# A minibinder against a YaeQ family protein

The target was a YaeQ family protein from Luteimonas.

Target sequence: MAANATVVKAELQVSDMDRHYYATHNLTLAQHPSETDLRLMVRLVAFALYADDRLEFGRGLGDEDEPALYRRAYTGETELWIDIGQPDETRIKKASARAGQVVVINYGGRASDIWWEKIGSALTRLKNLTVLALPEDAIEALPEIGERGMRLNALIQDRELQLMGDRGSVAMRPVERMVPR

Starting binder: MKKLTKEELAKARKLFEEALQELEDEGIPLNPLAVYKKIAAKLSPKAAFRYGYAANEMMIEYLKERR

Predicted complex (target, then binder):
């Protein structure tokens, strides 16, 4: 844990009708001073969208060898590598070679559109990559429902997420920039 | 996060069970969002999340048992 990290706790109920996955997760997240409240909430969105009993958060921002979220087989192989933001081509290709599936979740609005324009064609050969962009209205609303200790209910149906909490709710349909072929 | 009292849990269970029956009577397929909406319609906005969150925990257990 970083010396200045804030501990954030979230009880996250996931009801994913698309995957038939239903669970309550008691999550503890370390928020480094450089991590915005928005990015913290995007980590929780990523957790909800890919929720699994073995899904875990990485240790910190910017670690070259550590994803933002991951799922590992008991034998140690990385089954799922999730990055958040706008990772460079080298990082994505490295993740694609090391993991069974790779997901990149953009939340940067116009900046992430520019990133995709620059990098997307180079990534089309990767057969295990998903790139999702969170809609701008959802991005604007997410920080408002977060708090240091939160209860969240995530409902997923027809690829739409409704995330509800004590302070409000956000509905979103992540935009698929790329899916595995 | 503040837990519900015993009385509040009993109310949440009653609301959950009523929502299930109403959806069945209306022929609406079981759906966590539909259950939440039924519960929220009977409550103030402030109470809707509090009791709906508890009922959704019951919904999660219910769906696990049906698999």

All structures and binding effects described here were computed predictions, not experimental findings.

## The third helix and the N-terminal loop

The first step was Y53W, in the binder's third helix. Tyr53 hydrogen-bonded to the target's Glu11 and Gln13 and rested against Arg151 and Leu152. Were the binder to take on this substitution, the predicted result would be a loss of binding. No reliable binding mode emerged, leaving the cause unclear, and the starting design remained the baseline.

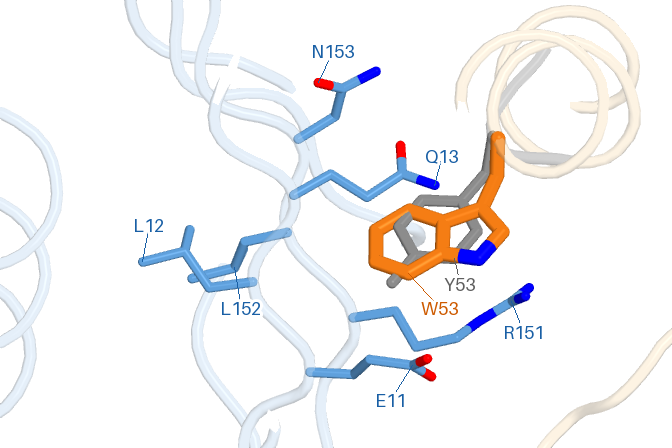
Y53W near target Glu11, Gln13 and Arg151, with the old side chain gray, the new one orange and target residues blue. In every panel, a dashed line is a polar contact in that particular model; a bond that most other predictions lack is treated as absent in the text.

L33R+N56E replaced Leu33, which lay against target Leu155 from the second helix, and Asn56, which hydrogen-bonded to target Gln13 and Asn153 from the third. Carrying both, the binder was predicted to attach far less firmly. Its placement became uncertain; either new charge may have suited these neutral partners poorly.

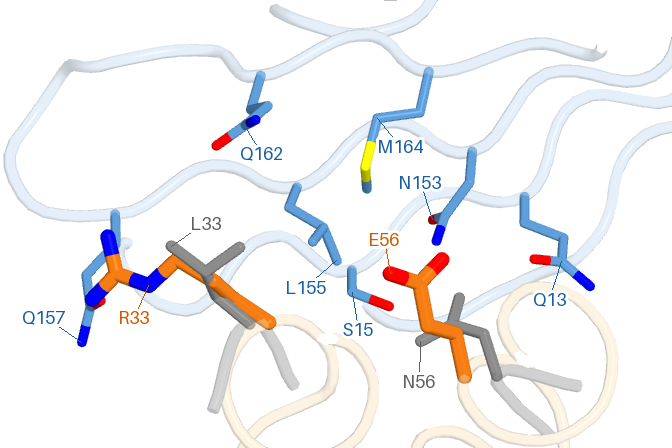
L33R+N56E overlaid on the baseline pose, near target Gln13, Asn153 and Leu155.

L4F altered an N-terminal loop residue with no steady hold on the target. In the prediction, it seemed to help binding, and it entered the baseline. Phe4 lay against target Arg151, binder Lys2 formed a backbone hydrogen bond to that arginine, and binder Met1 reached target Gly149, although Tyr53 lost some contact with target Glu11. Aromatic rings pair well with arginine, so Phe4 probably anchored the loop.

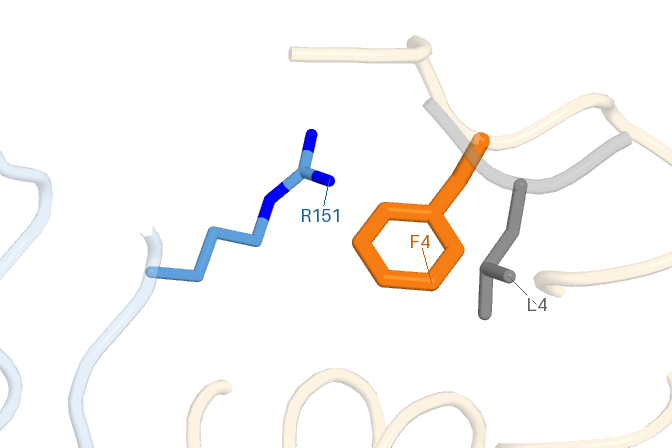
L4F beside target Arg151.

K2F+K46W+R67M changed that Lys2, along with Lys46, which grazed target Asp166, and the C-terminal Arg67, which by then had no steady contact. The mutant's predicted binding was greatly diminished. With no dependable pose, the loss could not be traced to any one substitution.

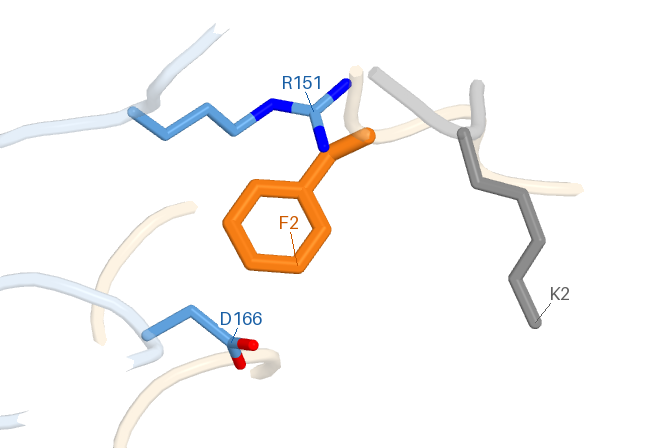
K2F overlaid on the baseline pose, near target Arg151 and Asp166.

Y53W+E57Q followed. Tyr53 still bonded to target Glu11 and Gln13, and Glu57, a helical turn away, to target Thr24. Adopting the pair was predicted to improve binding, and both were kept. Trp53 covered target Glu11, Gln13, Thr24 and Arg151, kept the backbone bond to Gln13 and added one to the backbone of Leu152. Gln57 bonded to both Gln13 and Thr24, plausibly because an amide can donate as well as accept hydrogen bonds. Since Y53W had fared worse alone, it may have needed Gln57, Phe4 or both.

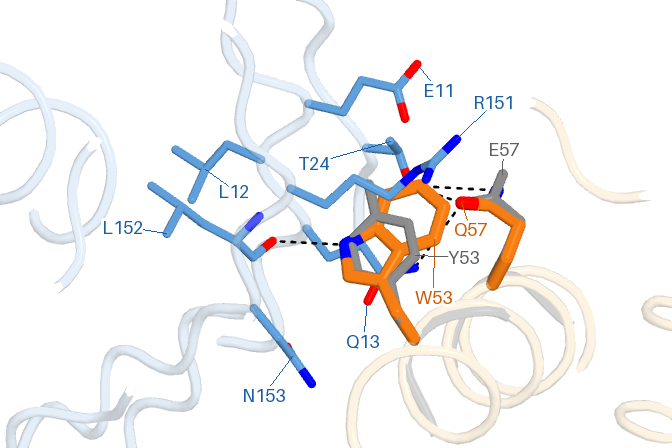
Y53W+E57Q among target Glu11, Gln13, Thr24, Arg151 and Leu152.

M1L+F4M+Q57E changed Met1, which lay across target Glu11 and Gly149 through Arg151, Phe4 on target Arg151, and the newly bonded Gln57. With these, the binder was expected to attach much less firmly. No trustworthy pose remained; the lost ring, the restored charge or the branched leucine could each have contributed.

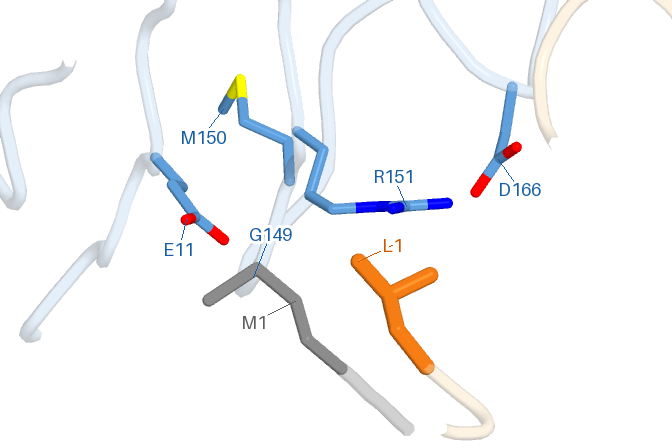
M1L near target Glu11, Gly149, Met150 and Arg151.

## The second helix and the Arg151 region

P32W replaced a second-helix proline resting on target Ser15 and Met17. By prediction, it appeared to hurt binding badly. The binder could not be placed with confidence, perhaps because the indole was too bulky or because proline had helped shape the start of the helix.

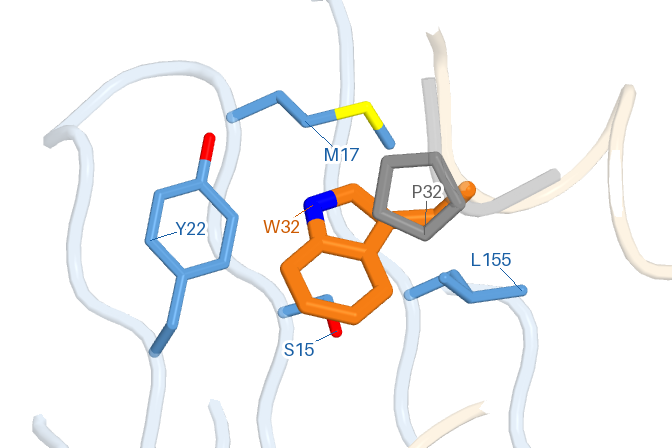
P32W overlaid on the baseline pose, near target Ser15 and Met17.

M1D changed only the methionine spanning target Glu11, Gly149, Met150 and Arg151. This mutant's computed binding was diminished. Asp1 made no lasting contact, suggesting that a short acid could not replace a long nonpolar chain, particularly near the target's acidic Glu11.

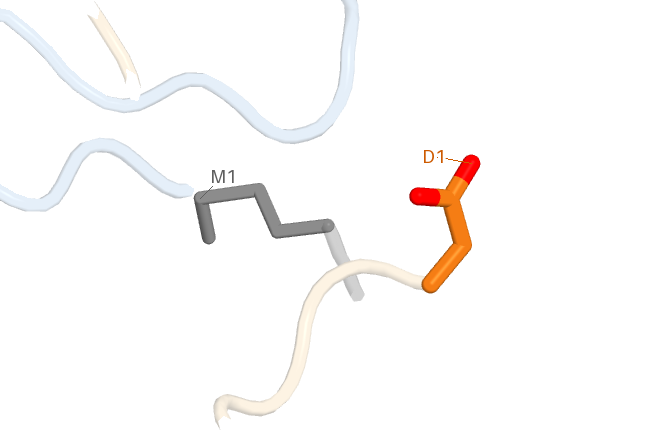
M1D, with the previous binder overlaid on the new pose and no target residue close enough to draw.

K46V+F49E+N56Y lay along the third helix. Lys46 skimmed target Asp166, Phe49 sat on target Arg151, Met164, Gly165 and Asp166, and Asn56 bonded to target Gln13 and Asn153. Were the binder to accept all three, a large loss of binding would be expected. No credible pose was found. An acid beside Asp166 and a bulky ring in asparagine's place were both plausible causes.

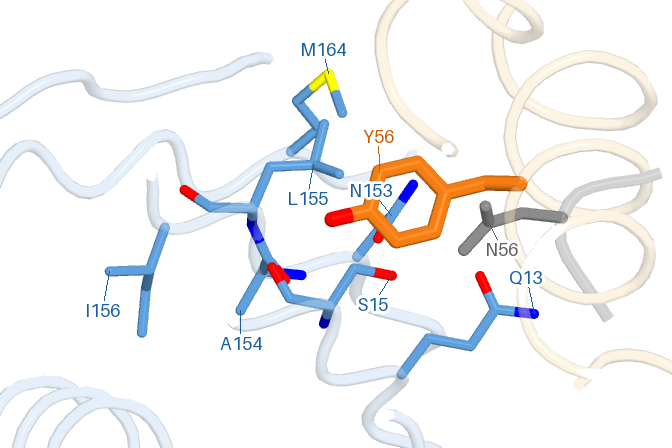
N56Y overlaid on the baseline pose, near target Gln13, Asn153 and Leu155.

## Around Tyr22 and Met17

K64R, late in the third helix, replaced a lysine that only brushed target Tyr22 and Ala23. Carrying it, the binder was predicted to hold more firmly, and it joined the baseline. Arg64 lay against Tyr22, hydrogen-bonded to its backbone and formed a salt bridge with the target's Asp53. The broad guanidinium group probably served both partners as lysine's single amine could not.

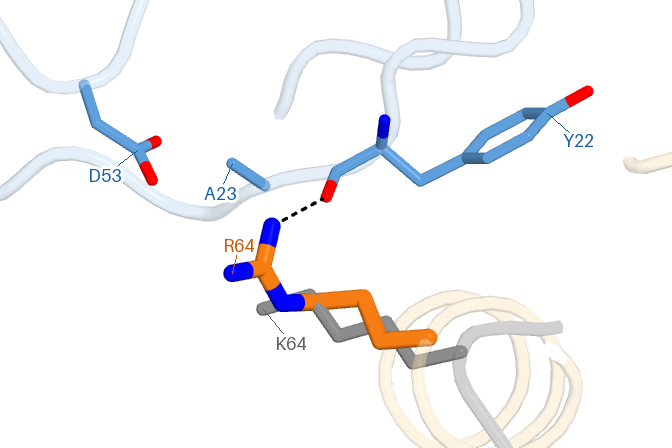
K64R beside target Tyr22, Ala23 and Asp53.

F16K+L30Q+R67Q changed Phe16 in the first helix and Leu30 in a loop, neither in steady contact, and Arg67, which grazed target His20, Tyr21 and Tyr22. The combination seemed to favor binding in the prediction and was carried forward. Gln67 bonded to the backbone of Tyr22, while Lys16 and Gln30 remained off the interface. Binder Leu33 gained target Met17 and Gln157, and Tyr36 gained target Leu155, whereas Pro32 left Met17 and Asn56 left Gln13. The benefit could have come from the new bond or this resettling.

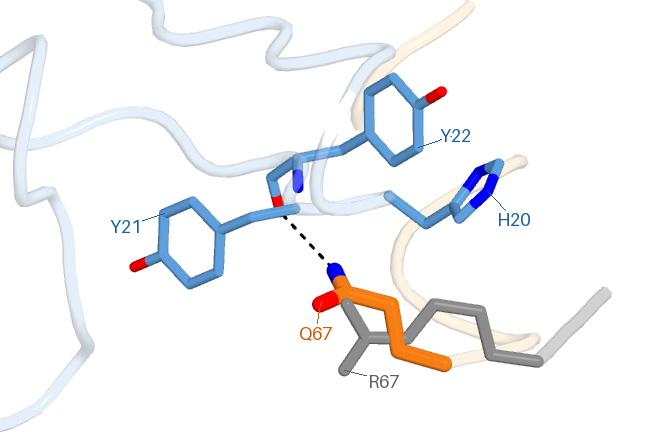
R67Q beside target His20, Tyr21 and Tyr22.

N31H replaced a loop asparagine touching target Met17. The mutant's modelled binding was reduced. His31 kept that contact and bonded to target Gln157; binder Pro32 regained Met17 and Asn56 regained Gln13, while Leu33 lost Met17. These contacts did not readily explain the decline.

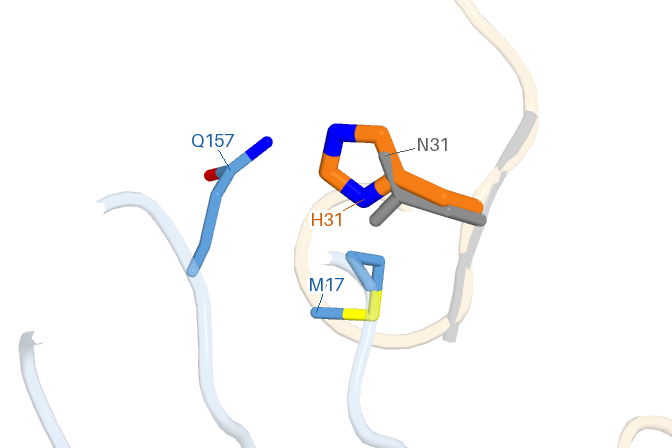
N31H beside target Met17 and Gln157.

R64E reversed the charge of the residue engaging target Tyr22, Ala23 and Asp53. Taking it on was predicted to cost binding. Glu64 scarcely reached Tyr22 and Ala23, and both the salt bridge and the backbone bond vanished, although binder Gln67 settled against Tyr22. Repulsion from Asp53 probably added to the loss.

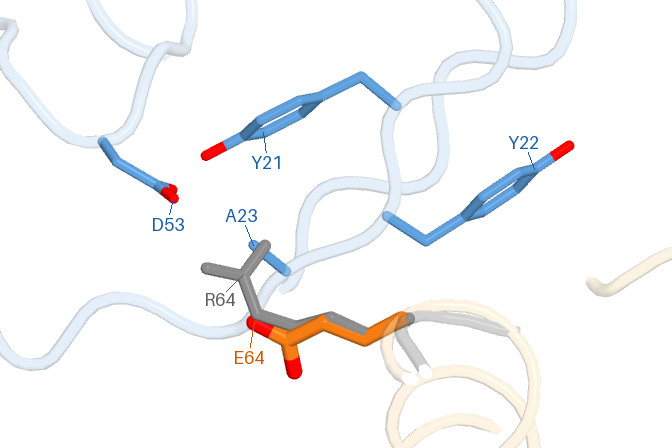
R64E near target Tyr22, Ala23 and Asp53.

Q57N+R64W changed the same arginine together with Gln57, the partner of target Gln13 and Thr24. Bearing both, the binder was expected to attach far less firmly. The shorter Asn57 bonded only to Thr24, Trp64 hardly met Tyr22, and binder Asn56 lost its bond to target Asn153. Weakening several polar links at once was the likely cause.

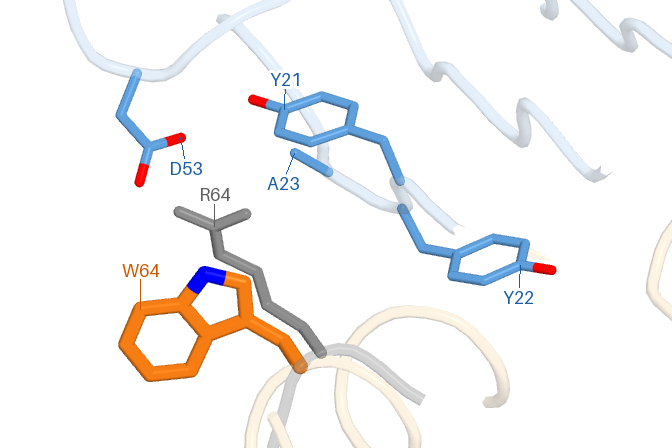
R64W near target Tyr22, Ala23 and Asp53.

## The aromatic center and its neighbors

F49Y added a hydroxyl to the binder ring lying on target Arg151 and Met164 through Asp166. In the model, this appeared to harm binding severely. Tyr49 bonded to the backbone of Arg151, but Phe4 lost Arg151, Met1 lost target Gly149, and Trp53 lost its bond to target Leu152. Accommodating the hydroxyl apparently disturbed the neighboring contacts.

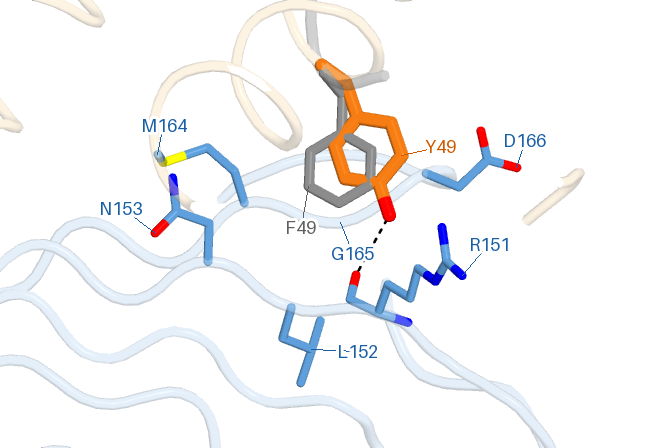
F49Y among target Arg151, Leu152, Met164 and Asp166.

W53M removed the indole that covered target Glu11, Gln13, Arg151 and Asn153 and bonded to the Leu152 backbone. The mutant's predicted binding was weakened. Met53 retained most contacts but lost Asn153 and the Leu152 bond, as might be expected of a slimmer side chain with no hydrogen-bond donor.

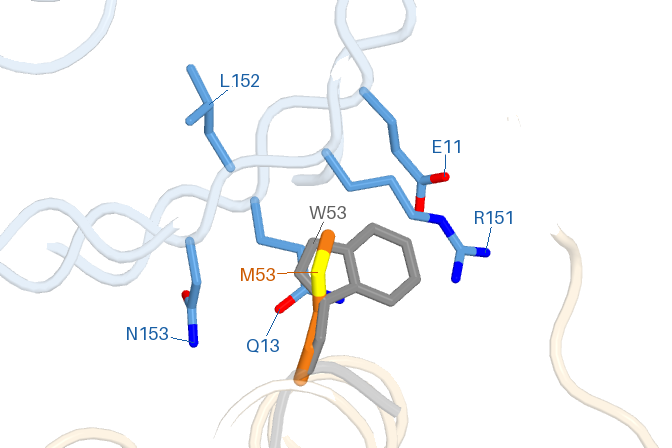
W53M among target Glu11, Gln13, Leu152 and Asn153.

F4H+R50M changed two binder neighbors of target Arg151: Phe4, resting on it, and Arg50, a like charge close by. Were both adopted, the computed result would be a steep loss of binding. The pose became uncertain. Removing an apparent repulsion was therefore not enough, and either substitution could have done the damage.

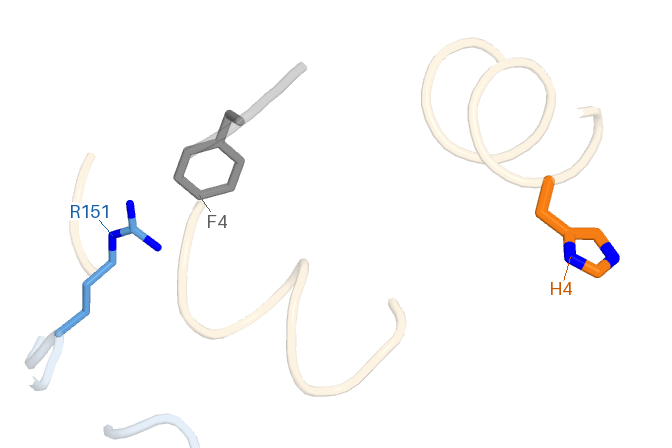
F4H overlaid on the baseline pose, beside target Arg151.

F49Y+R50I+R64V altered Phe49 and Arg50, both near target Arg151, and Arg64, the partner of target Tyr22 and Asp53. Carrying these, the binder was predicted to attach much less firmly. No reliable pose resulted. F49Y had been costly alone and valine could not form the salt bridge, so the effect of R50I remained unknown.

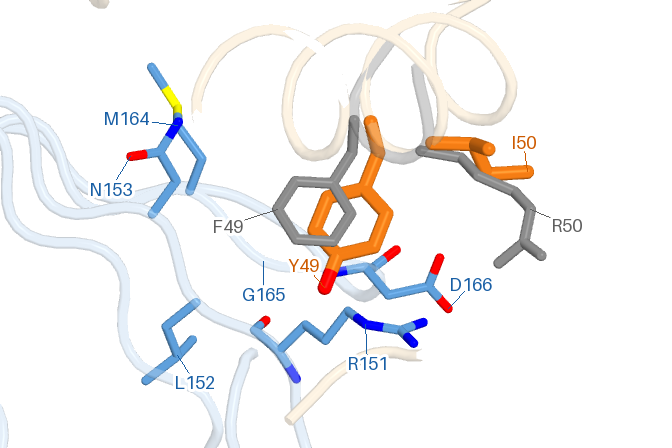
F49Y+R50I overlaid on the baseline pose, near target Arg151, Met164 and Asp166.

## What the target favored

The best design carried L4F+F16K+L30Q+Y53W+E57Q+K64R+R67Q. It was predicted to bind far better than the starting design, with a confidently modelled interface.

Final binder: MKKFTKEELAKARKLKEEALQELEDEGIPQNPLAVYKKIAAKLSPKAAFRYGWAANQMMIEYLRERQ

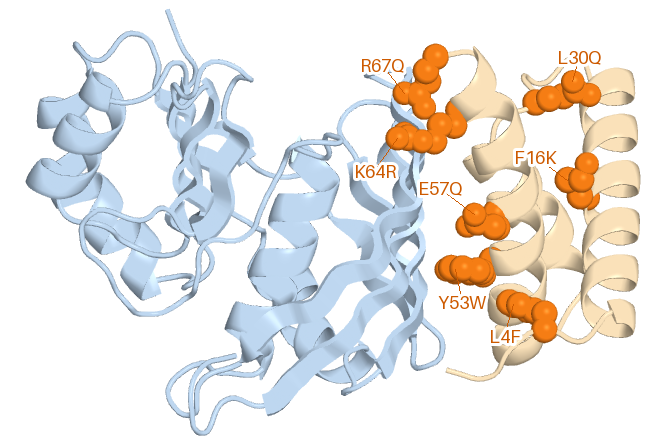
The final complex, with the target pale blue, the binder pale orange and side chains differing from the start as orange spheres.

The predictions favored surrounding target Arg151 with binder Met1, Phe4, Phe49 and Trp53, the tryptophan doing well in the company of Phe4 and Gln57. Neutral amides at binder positions 56 and 57 suited target Asn153, Gln13 and Thr24. Near target Tyr22, arginine at 64 supplied a backbone bond and the salt bridge to Asp53, supported by Gln67 and the nonpolar Ile60 and Leu63, which were never varied. Binder Pro32, Leu33 and Tyr36 covered the patch formed by target Ser15, Met17, Leu155 and Met164.

The predictions disfavored acids at binder positions 1 and 64, histidine at 31, tryptophan at 32, tyrosine at 49 and methionine at 53. Replacements of Leu33, Arg50 and Asn56 fared badly too, but only in combinations. An added hydrogen bond was no guarantee of better predicted binding, especially when it came at the expense of the contacts around target Arg151.